The target was the tRNA threonylcarbamoyladenosine biosynthesis protein TsaE from a Paracoccaceae bacterium.

Target sequence: MRELAYSLAPCLPQRGALLIKGPLGAGKTCFCRHLIQAKQVLEINHYEDVPSPTFTLIQTYQFDNSEIWHCDLYRINKSGELSELGLEEGFENALCLVEWPEKLDDAKINGLANIQIITNSNPDERELIFHSLSPRWKKFSNVFESIKF

Starting minibinder sequence: GRLLISVESRRDGGGNEYEVRLRFLDDEDESLITMLKRYKRAIEDIIELFEELIEEDDDEDDKEYLQRYKKAYKKAEELLEEEEEKERRRRRRR

Structure prediction before any mutation:
Amino acid sequence: MRELAYSLAPCLPQRGALLIKGPLGAGKTCFCRHLIQAKQVLEINHYEDVPSPTFTLIQTYQFDNSEIWHCDLYRINKSGELSELGLEEGFENALCLVEWPEKLDDAKINGLANIQIITNSNPDERELIFHSLSPRWKKFSNVFESIKF
Amino acid sequence: GRLLISVESRRDGGGNEYEVRLRFLDDEDESLITMLKRYKRAIEDIIELFEELIEEDDDEDDKEYLQRYKKAYKKAEELLEEEEEKERRRRRRR
């Protein structure tokens, strides 16, 4: 998981949304943490803990020319609460990494991509399905497809 | 452990829809030194990817990504040396 995220971080778009789907304990927060930490290490020579945003709902991370919002919508019960979080502004001005995105209206998000994490009976095995309709994610998809560990 | 099991990809009509399915072994905590060594190798492969893409189309976006990955490789080398020096200092307990 860490090596994969570090390989992908340089080709992250500066704005948009990456929606992270998967069951509890599948590694959603772990994947997001590694993406953020990889970008910190590579761009600003900094390495820090990335706490889960489950309680804070949104954590923001500043870079020289961009910003990442790490979001967890698990605790959101009503779609009206999404408007109060300012996520629409986040999608337009930052790169949002969103865990538990099922309450979102995907059709309203520009620069959208999805990663679905799938587990199976082998506890060491993971399957990630990347999907996007947005040209903004094309180079990310090329790197994702080219991965060799 | 084995890391990569399979990669499958699909592109639909219109040219902008992408699906990539990656299956791998995600086993255990690894040291930062071990991760950085693997990461350097992975970056080499990604650099080759963009060099090949540039030869095909000479795309300015691909040139920018190539420079990002070259910078990432140099950064990984610096971090690896720094971490190995920290390891040597910890072993000299005085």

All structures and binding outcomes here were computed, not measured.

Trial 1 evaluated Y39W, in the binder's first helix, which was predicted to help binding greatly. Tyrosine had rested against target Y6 and hydrogen-bonded to its backbone. Tryptophan kept both interactions and also reached target S7 and L42, although binder L4 and F24 lost contact with target F149. The larger ring probably covered more surface while still supplying a hydrogen-bond donor. This variant became the parent sequence.

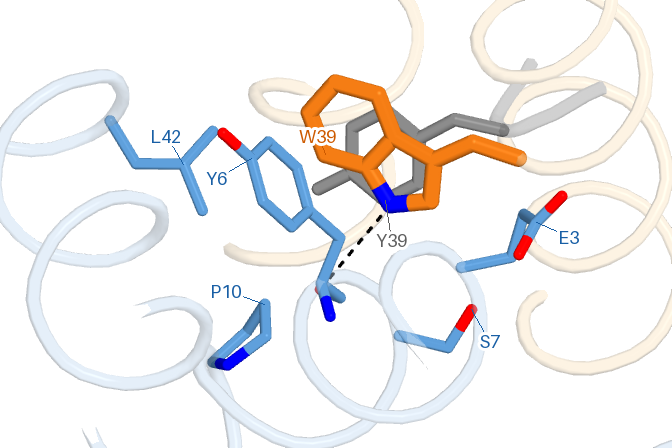
Y39W, with the old side chain in gray, the new one in orange, and target E3, Y6, S7, P10 and L42 in blue. Throughout, dashed lines are the polar contacts of just the one model drawn; the text goes by what most predictions agree on, which may be fewer bonds.

In trial 2, K75E in the binder's second helix was expected to lower affinity. Lysine had touched target V41 and L42 and hydrogen-bonded to N45, whereas glutamate kept only the L42 contact. Losing lysine's reach and donor group may have outweighed a new hydrogen bond from binder K71 to the target L42 backbone. K75 stayed.

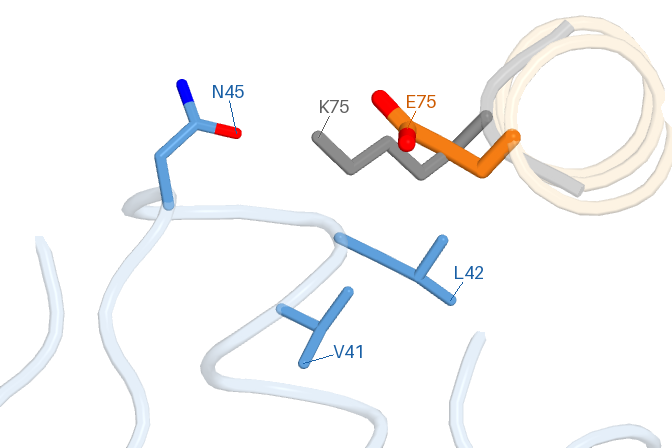
K75E beside target V41, L42 and N45.

Trial 3 made Y18F in the binder's second strand, and the prediction was no real difference in affinity. Both rings lay against target K138 and S141, and the backbone hydrogen bond to target S132 persisted, suggesting that the hydroxyl contributed little. The parent sequence was kept.

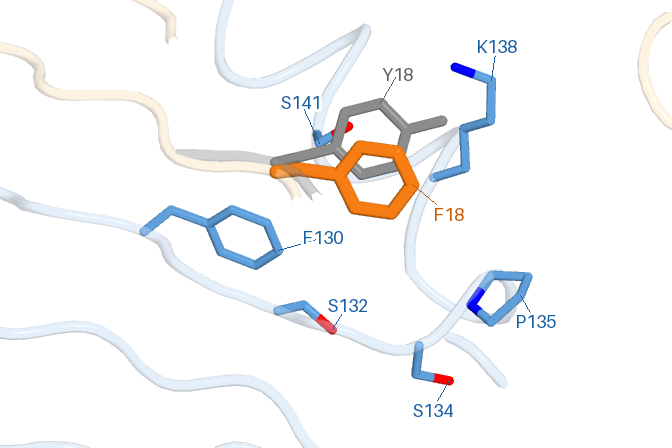
Y18F near target S132, K138 and S141.

For trial 4, D26R/D45E/A72L, the computed effect on binding was strongly unfavorable. In a binder loop, R26 gained a salt bridge with target D124 but lost aspartate's hydrogen bond to the target M1 backbone. In the second helix, L72 met target Y6, where alanine had met L42. Binder position 45, in the first helix, only grazed the target either way. The lost bond or the added bulk could have been responsible, but neither was tested alone. The set was discarded.

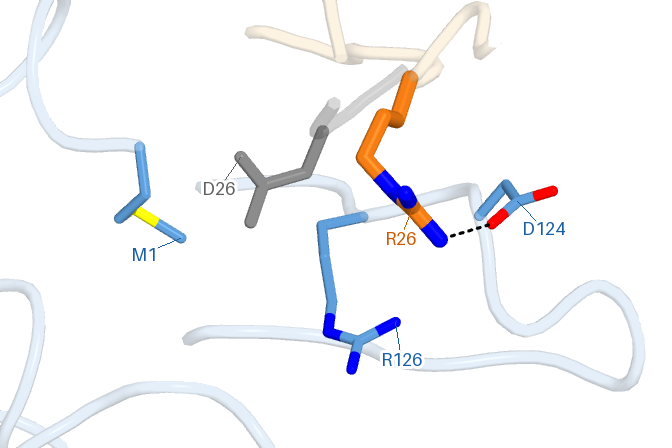
D26R with target M1, D124 and R126.

In trial 5, R41E was modelled as an affinity-neutral change. Neither side chain at this first-helix position held a lasting contact with the target, which likely explained the tolerance for charge reversal. The parent sequence stood.

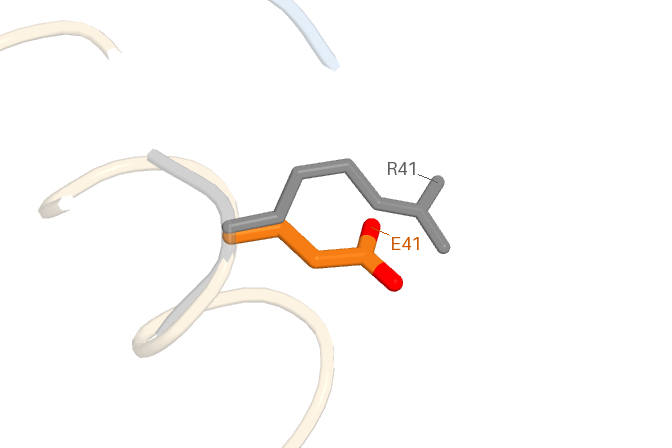
R41E, with no target residue near enough to draw.

The G1W/W39Y/Y69F variant of trial 6 showed greatly reduced predicted binding. It could not be placed reliably on the target, so its contacts were unknown. Binder G1 had made no stable contact, W39Y reversed the earlier gain, and Y69F removed the second-helix hydroxyl that had bonded to the target S7 backbone. The latter two were plausible causes, though their shares could not be separated. None was retained.

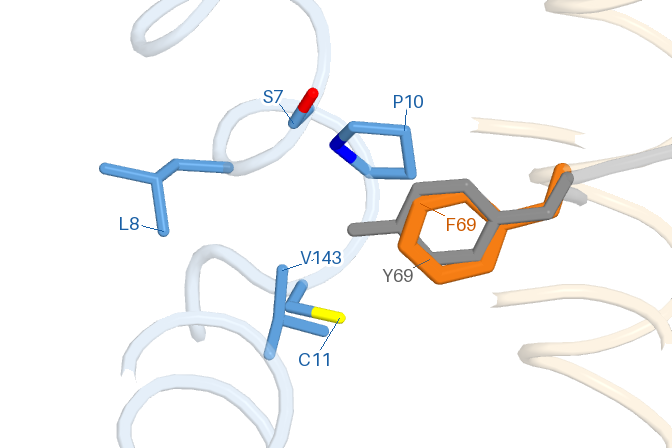
Y69F near target S7, P10, C11 and V143.

Trial 7 evaluated L4V/Y18F/L32E, which helped predicted binding. In the binder's opening loop, L4 had touched only target K148, whereas V4 also reached I147 and F149. In the first helix, L32 had scarcely met target R2, and E32 formed a salt bridge with it. F18 kept tyrosine's contacts and also leaned on target S132. Because Y18F alone had been neutral, the gain probably came from the charge pairing, the packing against the target's tail, or both. All three substitutions entered the parent sequence.

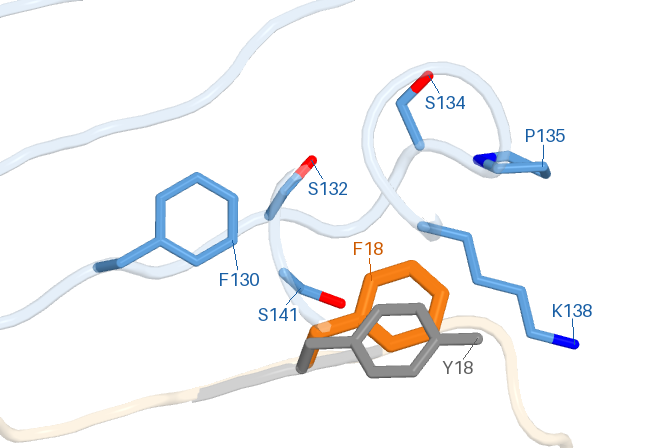
Y18F alongside target S132, K138 and S141.

In trial 8, L22A/D26E/M35F was expected to lower affinity. On the second strand, A22 kept the backbone bond to target L128 and contact with F144 but no longer reached target L4. E26 preserved aspartate's interactions. In the first helix, F35 added target Y6 to methionine's contacts with R2 and E3. Meanwhile, binder W39 lost target S7, and binder L3 lost its backbone bond to target F149. The new ring may have disturbed W39, although this trial could not assign blame. The variant was dropped.

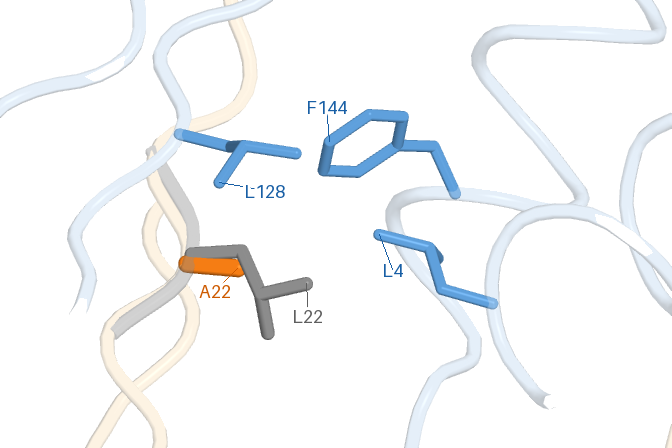
L22A facing target L4, L128 and F144.

Trial 9 made L22F/F24D/Y69M, and the prediction was a large loss in affinity. The binder shifted: F22 took over F24's contacts with target M1, L4, R126 and L128, D24 paired with the target D124 backbone, and F18 paired with target F130. The strand had apparently slipped by two residues, perhaps because this kept a ring, rather than a carboxylate, in a largely nonpolar site. M69 also lost tyrosine's hydrogen bond to target S7 and its contacts with C11 and V143. The parent sequence was unchanged.

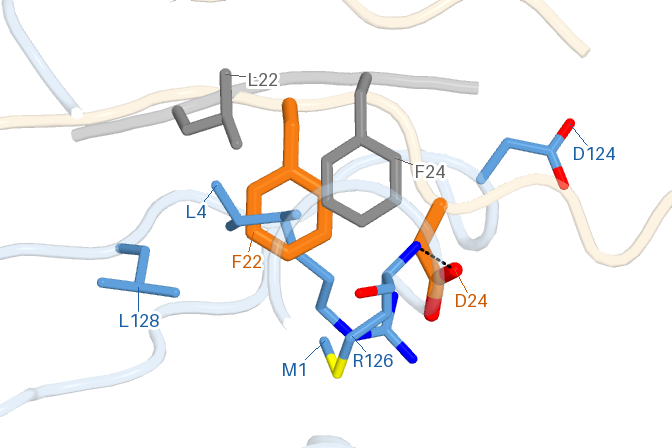
L22F/F24D near target M1, L4, D124, R126 and L128, with the old binder overlaid on the new pose.

For trial 10, F24W/L25T/L49V, the computed effect on binding was unfavorable. W24 maintained the backbone pairing with target R126 but lost target L4, and its neighbor at position 25 remained peripheral. In the first helix, L49 had sat against target N142 and V143, while the shorter valine only brushed N142 and S146. Poorer packing at binder position 24 or 49 was a reasonable inference. These substitutions were not kept.

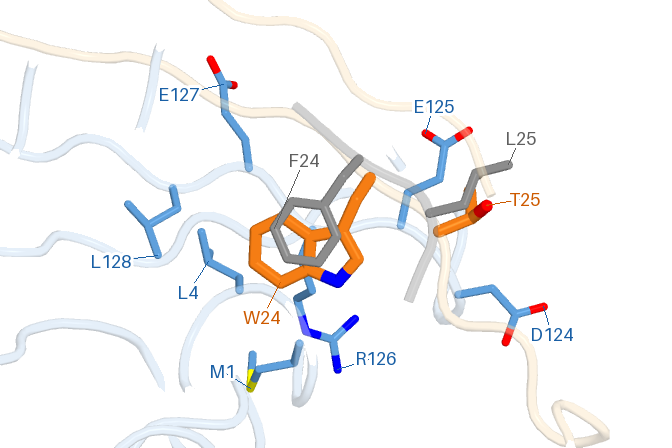
F24W/L25T with target M1, L4 and D124 through L128.

Trial 11 repeated R41E in the newer parent sequence, where it was again modelled as affinity-neutral. The position still had no persistent partner on the target, and arginine stayed.

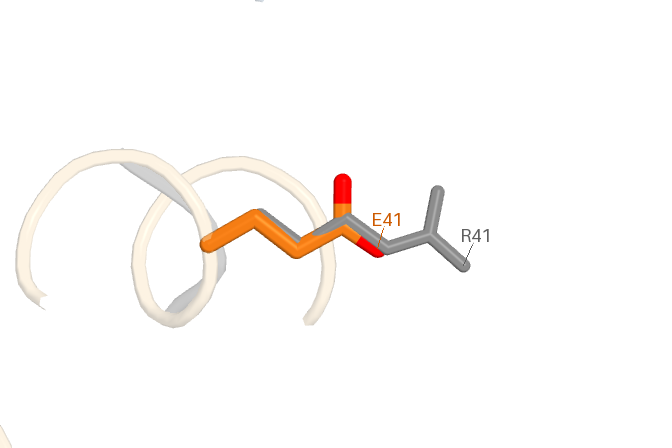
R41E, with no target residue within drawing range.

The E19W variant of trial 12 showed essentially unchanged predicted binding. On the second strand, glutamate had lain against target I129, and tryptophan touched both I129 and H131. The extra contact brought no evident benefit, and the substitution was set aside.

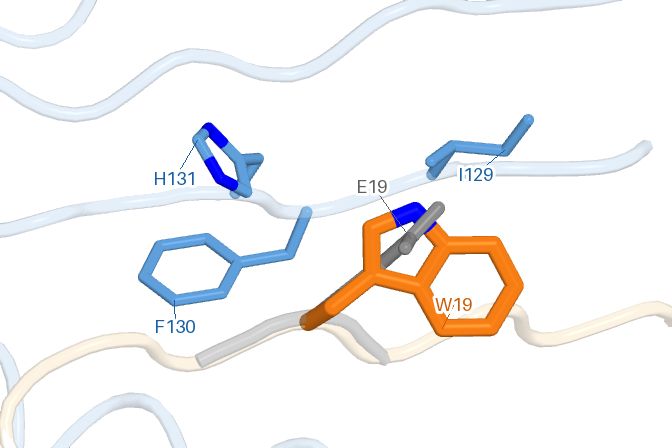
E19W beside target I129, F130 and H131.

Trial 13 evaluated L22A alone, which neither helped nor hurt predicted binding appreciably. Alanine again lost target L4 while keeping F144 and the backbone bond to L128, and binder V4 lost target I147. Leucine's bulk thus seemed dispensable, implying that the loss in trial 8 involved D26E, M35F or the combination. L22 was retained.

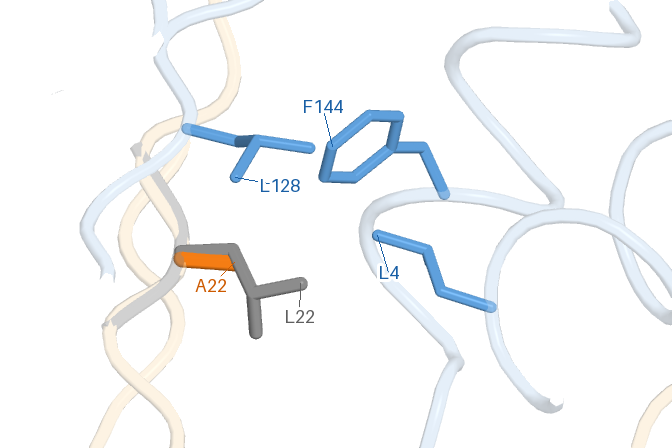
L22A with target L4, L128 and F144.

In trial 14, V4K/L25F/Y69K was expected to lower affinity sharply. No dependable bound arrangement emerged, so only the old contacts offered clues. Binder V4 had nestled against the target's last three residues, and Y69 had touched target P10, C11 and V143 while bonding to S7. Lysine would plausibly suit neither mostly nonpolar patch. Binder L25 had only skimmed target D124, but a cost from phenylalanine could not be excluded. The set was discarded.

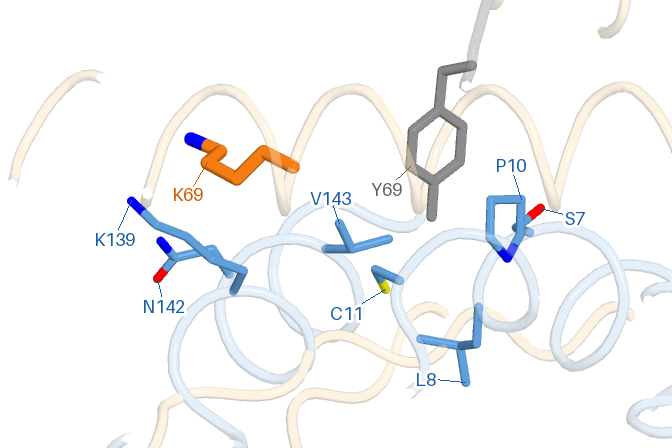
Y69K near target S7, P10, C11 and V143, with the variant overlaid on the earlier design's pose.

Trial 15 made E19Q, and the prediction was no real difference in affinity. Glutamine rested on target I129 as glutamate had, suggesting that this strand position did not need a charge. The parent sequence stood.

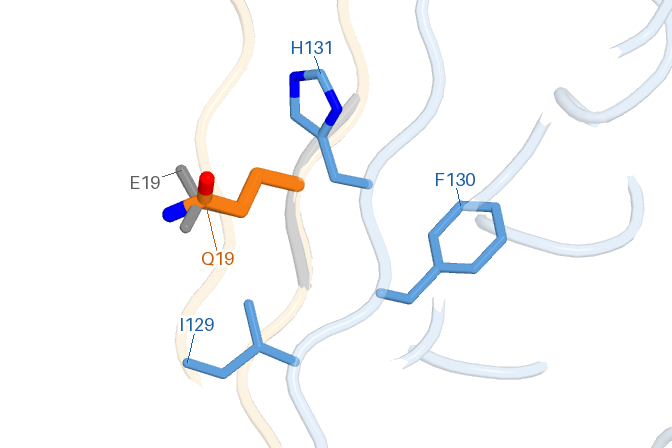
E19Q next to target I129, F130 and H131.

The best design came from trial 7 and carried L4V/Y18F/L32E/Y39W, with predicted binding far better than that of the start.

Final sequence: GRLVISVESRRDGGGNEFEVRLRFLDDEDESEITMLKRWKRAIEDIIELFEELIEEDDDEDDKEYLQRYKKAYKKAEELLEEEEEKERRRRRRR

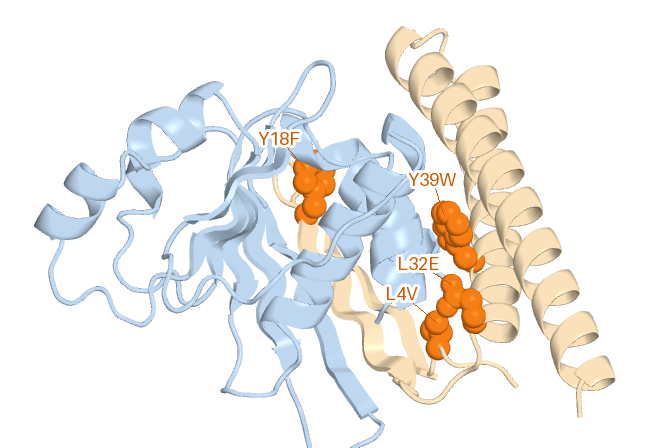
The final complex, with the target in pale blue, the binder in pale orange, and side chains that differ from the start as orange spheres.

Overall, the predictions favored a binder whose positions 18, 20, 22, 24 and 26 paired backbone to backbone with target D124 through S132, with phenylalanine at 24 against target M1, L4 and L128. On the binder's helices, single substitutions supported tryptophan over tyrosine at 39, beside target Y6, S7 and L42, and lysine over glutamate at 75, beside target N45. Grouped substitutions suggested, less firmly, valine at binder position 4, an acid at 32 opposite target R2, aspartate at 26, leucine at 49, and tyrosine at 69 for both its ring and its hydroxyl. Binder positions 18, 19, 22 and 41 tolerated the single substitutions tried. The predictions disfavored reversing the charge at 75, along with combinations that replaced Y69 or put charges at binder packing positions 4 and 24.